User: A methionine on one strand of the HicA toxin from Actinomycetota lies at the heart of a site ringed by charged residues. An antibody Fv faces it. What makes that Fv a better binder?

Target: MTKQKAIIKALRKAAKARNMPFEQAPRKGGNHDIWLLDGKMIVIPRHKEIPELTTASIYKQAAEKLGKDWWK

Starting Fv: VH: QVQLQESGPGLVKPSETLSLTCAVSGYSLSPGYYLGWIRQPPGKGLEWIGSIIVDAPTNYNPSLKSRVTISVDTSKNQFSLKLSSVTAADTAVYYCAGSEKNSVSFLNWGQGTLVTVSS VL: QSVLTQPPSVSAAPGQKVTISCSGSSSYMEGRLVSWYQQLPGTAPKRLIYDNNKRSSGIPDRFSGSKSGTSATLGITGLQTGDEADYYCGTVDRNLVFVFGGGTKLEIK

Backbone model:
Amino acid sequence: MTKQKAIIKALRKAAKARNMPFEQAPRKGGNHDIWLLDGKMIVIPRHKEIPELTTASIYKQAAEKLGKDWWK
Amino acid sequence: QVQLQESGPGLVKPSETLSLTCAVSGYSLSPGYYLGWIRQPPGKGLEWIGSIIVDAPTNYNPSLKSRVTISVDTSKNQFSLKLSSVTAADTAVYYCAGSEKNSVSFLNWGQGTLVTVSS
Amino acid sequence: QSVLTQPPSVSAAPGQKVTISCSGSSSYMEGRLVSWYQQLPGTAPKRLIYDNNKRSSGIPDRFSGSKSGTSATLGITGLQTGDEADYYCGTVDRNLVFVFGGGTKLEIK
Repeated sequence: MTKQKAIIKALRKAAKARNMPFEQAPRKGGNHDIWLLDGKMIVIPRHKEIPELTTASIYKQAAEKLGKDWWK
Repeated sequence: QVQLQESGPGLVKPSETLSLTCAVSGYSLSPGYYLGWIRQPPGKGLEWIGSIIVDAPTNYNPSLKSRVTISVDTSKNQFSLKLSSVTAADTAVYYCAGSEKNSVSFLNWGQGTLVTVSS
Repeated sequence: QSVLTQPPSVSAAPGQKVTISCSGSSSYMEGRLVSWYQQLPGTAPKRLIYDNNKRSSGIPDRFSGSKSGTSATLGITGLQTGDEADYYCGTVDRNLVFVFGGGTKLEIK
């Protein structure tokens, strides 16, 4: 399990290093938070703890902008 | 292959509710797809009405927000538009459209359906 | 009145090239991804370009997109009579509110 806060922190750090905006869309209803990474949607479950398969899937959503295997 | 298809009445009386459904085939509706309704009055440009993402916030054109409801039914693989209190100004071709995963643009479009608001 | 400004029309001869501009405020343009749509007469729009400069599958490389600051450009080279259409830019803001430009009619002389 990986904390949602840690996932967001990793994304924010990697985006900042590449001078890319990383911003959350408004939180209203639903079970997922939507973030925009340089205009691309990153979909993150609205849970405190995220399973490892889902964590990997979230990082792969960002790979187009942050690079292949950017989280390693 | 992905296909989107609009269905619903082509004639709606003033003050009533316009109701349309978009059937999606070629993938299952899930989080990460940006699903939208767009309209085009005869001879005019494209106007985005609103979009929905499964299990996430629905987003509406501010000029229409008070009259618009968009919903999704994942069990039927469909999403829907309701536009209340219609007038002649709501006469248009209505399109449903959807993105590929994680995109906020419209790759796949329905053929469009003309909805006329008339007595 | 659209928040994304496009010229109402452009024209050129077959074989020439044309550019179509799309401009707007920073909230709609800076850090945002622009997409471009072609609408042939009597048909649904077709996405040509997404993510500022990527061609959709099956779109020939004579269509191109670019973006700089608060302006985006669709370029079309080797113009053909079949390119006569309306062209729209589109973008989404931070709130996932989408907007189309007002559209540009391309006339081929």

Model: The structures and binding effects that follow are all computed, not measured. Numbering is sequential along each chain; antibody residues are marked VH or VL, and unmarked ones are the target's. Each variant is compared with the parent, the best design so far.

User: What about tryptophan in place of VH Gly32, which grazes Met41 and Val43, and tyrosine in place of VH Asp55, which pairs backbones with Asn31 and His32?

Model: Predicted binding is weaker. The tryptophan rests on Val43 and Gln61. The tyrosine leans on His32 but loses that backbone bond, so added bulk may not repay the lost pairing.

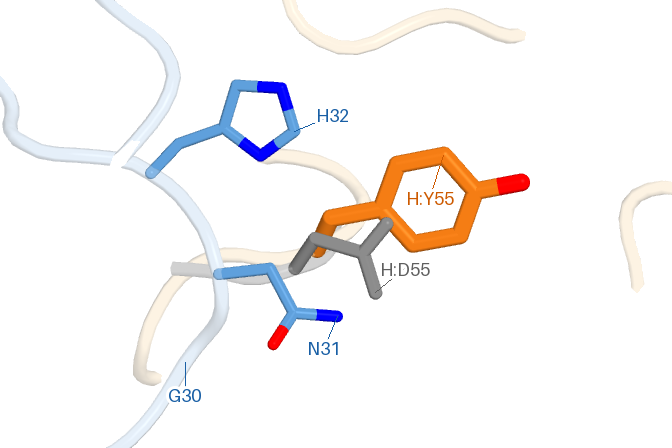
Tyrosine in place of VH Asp55 near Gly30, Asn31 and His32, with the old side chain gray, the new orange and target residues blue. In every panel, a dashed line is a polar contact in that particular model; the description keeps to bonds found in a majority of the models.

User: Take threonine in place of VH Val104, which lies against Met41, and asparagine in place of VL Gly31, which brushes Pro21, Asp38 and Gly39.

Model: The modelled interaction gets stronger, making this the parent. Threonine keeps the Met41 contact. The asparagine meets Pro21 and hydrogen-bonds to Asp38 and the Gly39 backbone, plausibly anchoring CDR-L1. Meanwhile VH Asn102 shifts its bonding from Met41 to Lys40.

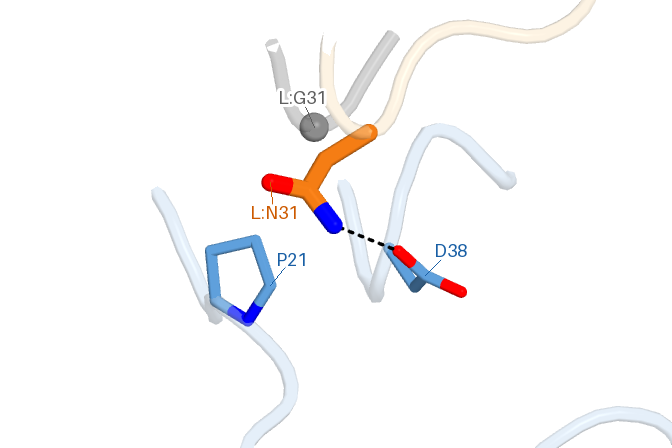
Asparagine in place of VL Gly31, beside Pro21 and Asp38.

User: VL Arg32 forms a salt bridge with Glu23, VL Leu33 covers Gly39 and Lys40, and VL Asp93 skims Leu36. Suppose lysine, tyrosine and valine take their respective places?

Model: That variant is far less likely to bind, by the model. No reliable pose emerges, so contacts cannot explain why.

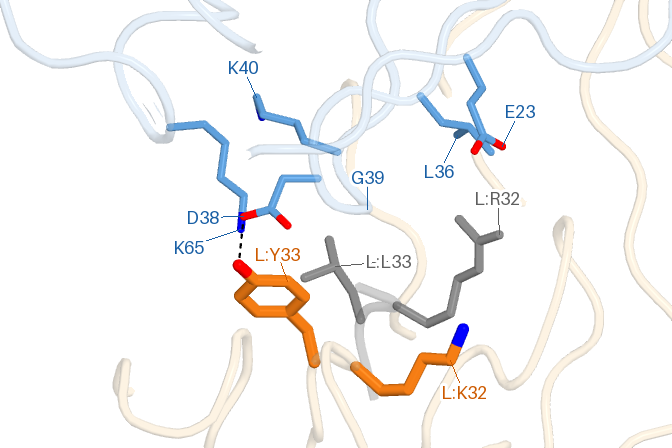
Tyrosine in place of VL Leu33 and lysine in place of VL Arg32, near Glu23, Gly39 and Lys40.

User: Try tyrosine in place of VH Pro57, which touches Lys28; isoleucine in place of VH Asn102, bonded to Lys40 and Gln61; and lysines in place of VL Asn31 and VL Leu33, both along the Asp38 to Lys40 stretch.

Model: It ranks far lower. The tyrosine adds Pro26, and the isoleucine settles on Lys40 and Met41, losing Gln61. VL Lys31 retains only Pro21, while VL Lys33 pairs with Asp38 but approaches Lys65. Lost hydrogen bonds and repulsion may outweigh the new salt bridge.

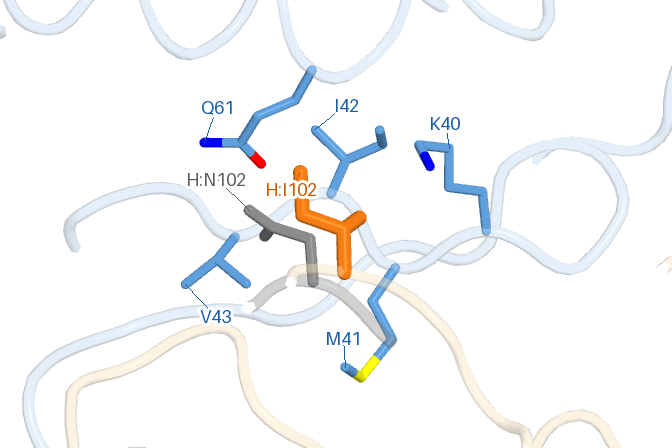
Isoleucine in place of VH Asn102, near Lys40, Met41 and Gln61.

User: How about serine in place of VH Gly32, beside Met41 and Val43; glutamate in place of VL Arg32, Glu23's partner; and valine in place of VL Leu33, over Gly39 and Lys40?

Model: Predicted binding is much weaker. Serine adds little, valine slides toward Asp38, and VL Asn31 loses its hydrogen bonds. The glutamate finds no lasting partner, probably because Glu23 repels it.

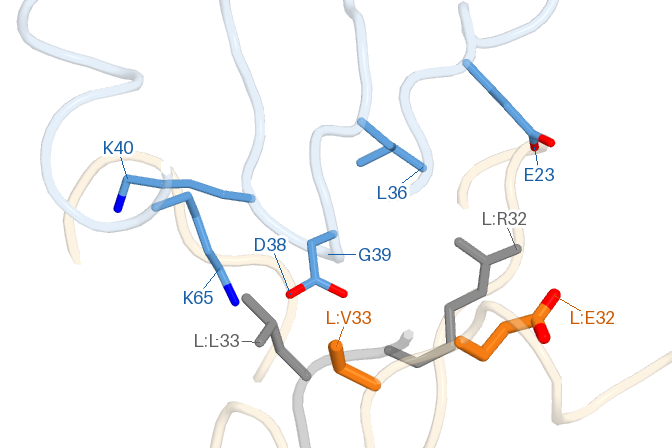
Valine in place of VL Leu33 and glutamate in place of VL Arg32, near Glu23, Asp38 and Lys40.

User: Consider arginines in place of VH Gly32, near Val43, and VH Asn102, bonded to Lys40 and Gln61. Add serine in place of VH Ala56, on Ile34, and isoleucine in place of VL Asp93, near Leu36.

Model: The modelled interaction gets far weaker, with no trustworthy pose. Two long positive side chains near Lys40 might clash, though nothing isolates the cause.

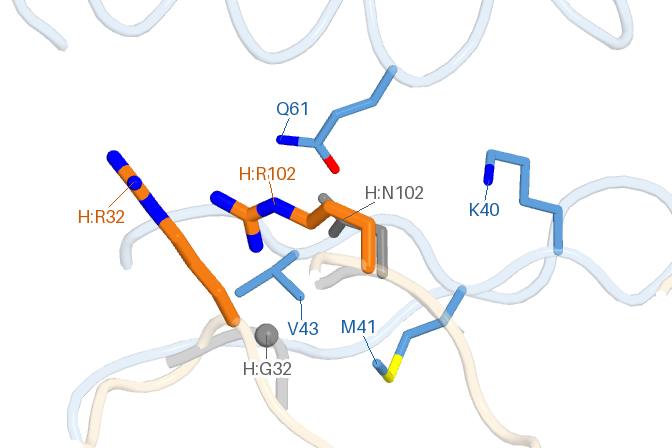
Arginines in place of VH Asn102 and VH Gly32, overlaid on the parent's pose near Lys40, Met41, Val43 and Gln61.

User: VH Ser103 grazes Met41, and VH Thr104 sits against it. What do proline and serine do in their respective places?

Model: The variant ranks lower. Proline gains contact with Met41, but serine nearly lets go, as does VH Val53's predecessor in the sequence sense, the starting VH Ile53. VH Asn102 also loses its bonds to Lys40 and Gln61, suggesting a distorted CDR-H3.

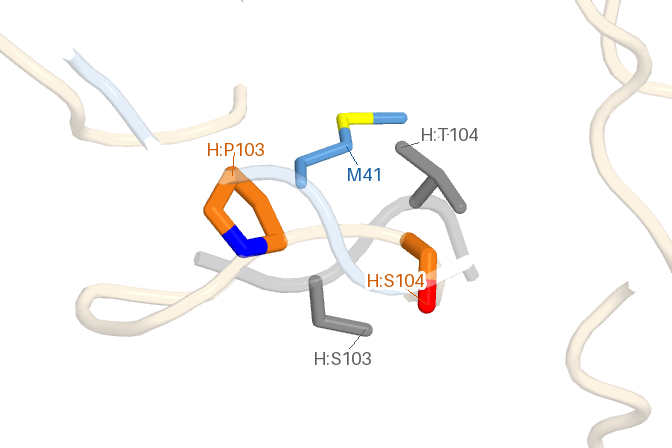
Serine in place of VH Thr104 and proline in place of VH Ser103, beside Met41.

User: And histidine in place of VH Ser103, beside Met41, with alanine in place of VL Asn31, bonded to Asp38 and Gly39?

Model: By the model, it is less likely to bind. Histidine only skims Lys40, Met41 and Glu64, and alanine just reaches Pro21. Losing the asparagine's hydrogen bonds is a plausible cost.

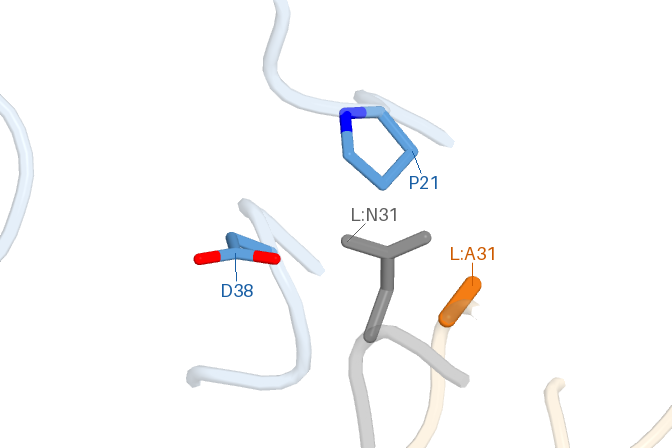
Alanine in place of VL Asn31, near Pro21 and Asp38.

User: Take valine in place of VH Ile53, on Ile34 and Met41; glycine in place of VH Pro57, on Lys28; and aspartates in place of VH Leu107, without steady contact, and VL Asn95, on Pro26.

Model: Predicted binding is stronger, and all four substitutions carry forward. Valine and VL Asp95 keep the old contacts, glycine brushes Lys28 and Gly29, and VH Asp107 stays clear. VH Asp55 gains hydrogen bonds to Asn31 and His32, perhaps through a more flexible CDR-H2, although VL Asn31 loses its bonds and VH Asn102 releases Lys40.

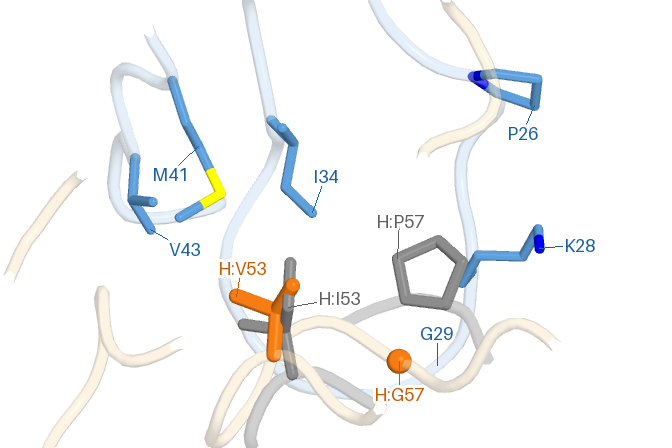
Valine in place of VH Ile53 and glycine in place of VH Pro57, near Lys28, Ile34 and Met41.

User: What about asparagine in place of VH Ser30, without steady contact; isoleucine in place of VH Thr58, grazing Lys28; and asparagine in place of VL Asp93, grazing Leu36?

Model: This ranks higher and becomes the parent. None gains a contact, but VL Asn31 recovers its bonds to Asp38 and Gly39, and VH Asn102 regains Lys40. The benefit may be indirect, through loop positioning.

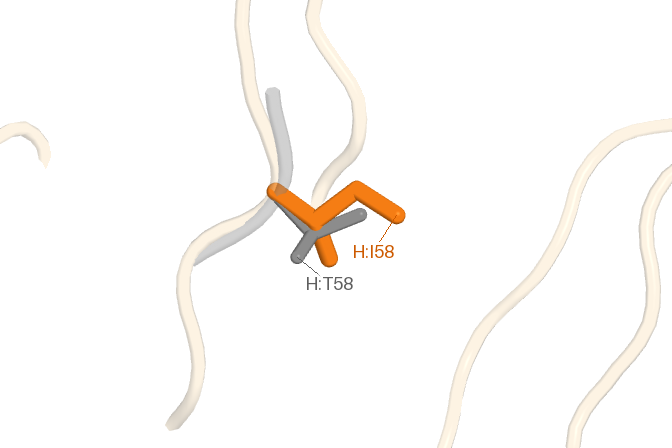
Isoleucine in place of VH Thr58, with no target residue close enough to draw.

User: Suppose leucine goes in place of VH Ala56, nestled against His32 and Ile34, and methionine in place of VH Ile58, near Lys28?

Model: The modelled interaction gets much weaker. Methionine still only skims Lys28, and leucine keeps Ile34 alone. VH Val53 loses Ile34, and VH Asp55 loosens from Gly30 and Asn31, as if extra bulk pushes CDR-H2 away.

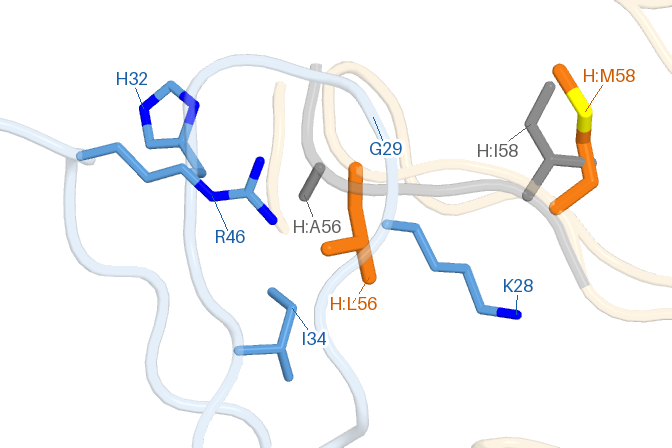
Leucine in place of VH Ala56 and methionine in place of VH Ile58, near Lys28, His32 and Ile34.

User: Try glutamine in place of VH Gly32 and leucine in place of VH Ser103, both grazing Met41; proline in place of VH Ala56, on His32 and Ile34; and tryptophan in place of VH Ile58, near Lys28.

Model: It ranks far lower. Leucine reaches Met41, but glutamine and tryptophan gain nothing. Proline trades Ile34 for Gly30, and its rigid ring may explain why neighbouring VH Asp55 loses its backbone pairing with His32.

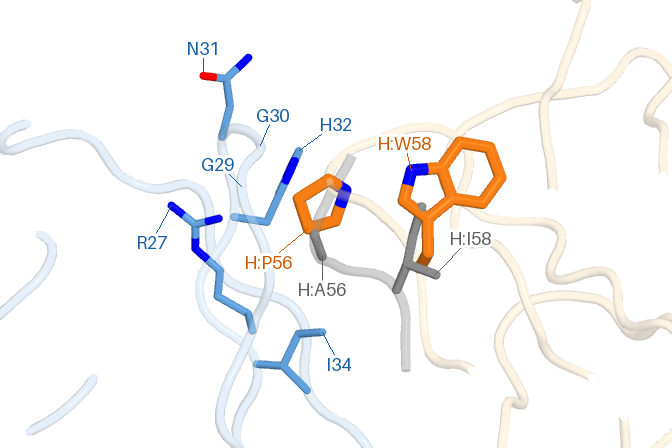
Proline in place of VH Ala56 and tryptophan in place of VH Ile58, near Gly30, His32 and Ile34.

User: VL Leu33 covers Gly39 and Lys40, VL Asp95 now just brushes Pro26, and VL Leu96 touches Ala25 and Ile34. What if phenylalanine, leucine and arginine take their respective places?

Model: Predicted binding is far weaker, and the pose is uncertain. Arginine would bring charge onto a nonpolar patch, and phenylalanine may fit poorly.

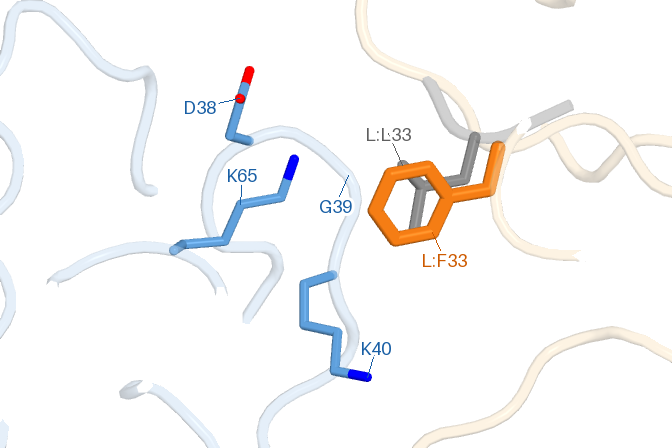
Phenylalanine in place of VL Leu33, near Asp38, Gly39, Lys40 and Lys65.

User: Consider alanine in place of VH Val53, on Ile34 and Met41; isoleucine in place of VH Asn102, at Lys40 and Gln61; and arginine in place of VL Leu96, on Ala25 and Ile34.

Model: The model finds it much less likely to bind and gives no dependable pose. Two substitutions could strip nonpolar cover from Ile34 at once.

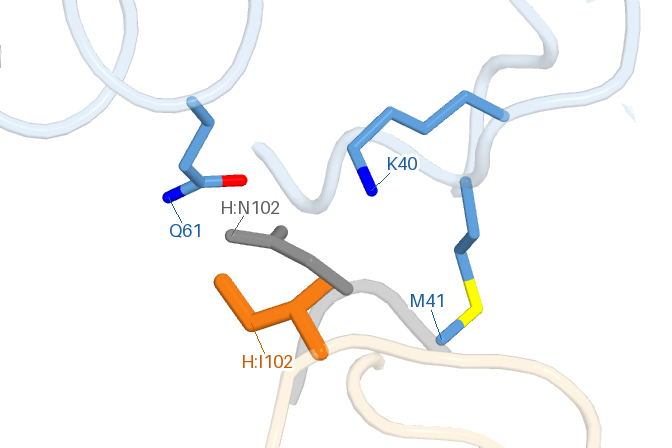
Isoleucine in place of VH Asn102, overlaid on the parent's pose near Lys40, Met41 and Gln61.

User: And threonine in place of VH Lys101, without steady contact, plus glutamine in place of VH Asn102, at Lys40 and Gln61?

Model: Predicted binding is about unchanged, so the parent stays. Threonine remains clear, glutamine moves onto Val43, and VL Asp51 loses its salt bridge with Lys40. The new contact may offset the losses.

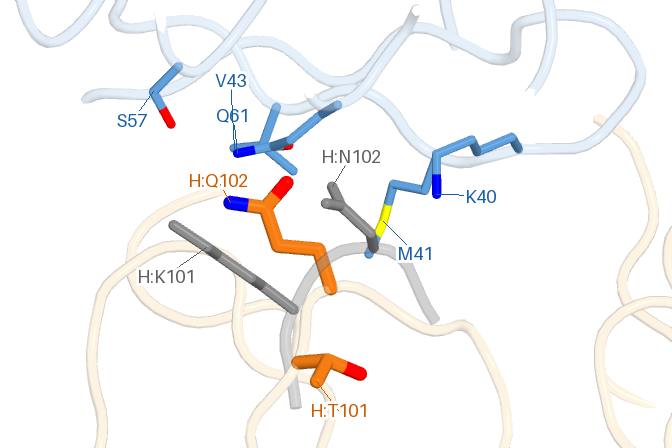
Glutamine in place of VH Asn102 and threonine in place of VH Lys101, near Lys40, Val43 and Gln61.

User: Which design ranks highest overall?

Model: The current parent, with a confidently modelled interface and far stronger predicted binding than the start. Its substitutions give Asn30, Val53, Gly57, Ile58, Thr104 and Asp107 in VH, and Asn31, Asn93 and Asp95 in VL.

Final Fv: VH: QVQLQESGPGLVKPSETLSLTCAVSGYSLNPGYYLGWIRQPPGKGLEWIGSIVVDAGINYNPSLKSRVTISVDTSKNQFSLKLSSVTAADTAVYYCAGSEKNSTSFDNWGQGTLVTVSS VL: QSVLTQPPSVSAAPGQKVTISCSGSSSYMENRLVSWYQQLPGTAPKRLIYDNNKRSSGIPDRFSGSKSGTSATLGITGLQTGDEADYYCGTVNRDLVFVFGGGTKLEIK

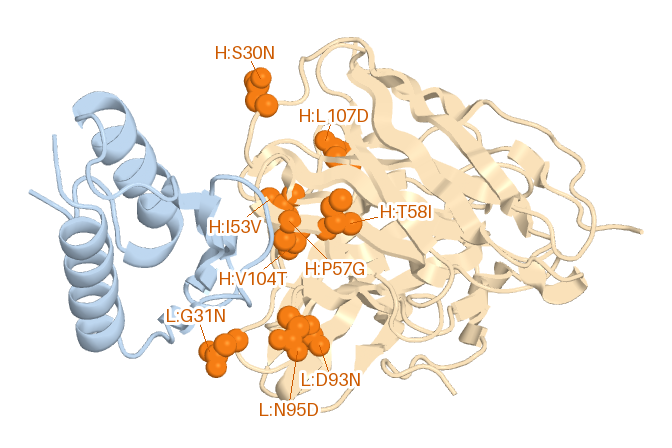
The final complex, target pale blue and Fv pale orange, with side chains that differ from the start as orange spheres.

User: What does this target want from a binder?

Model: The predictions favor compact packing around Ile34 and Met41, from VH Val53, VH Ala56, VH Thr104 and VL Leu96, with VL Leu33 over Gly39 and Lys40. Hydrogen bonds hold the edges: VH Asp55 to Asn31 and His32, and VL Asn31 to Asp38 and Gly39. An amide side chain suits VH 102. VL Arg32 and VL Arg94 pair with Glu23, VL Asp51 with Lys40, and VL Lys54 with Glu64.

They disfavor replacing VH Gly32, VH Ala56, VH Ser103, VL Arg32 or VL Leu33, and putting arginine at VL 96. Every variant combines substitutions, so these single-position preferences remain inferences.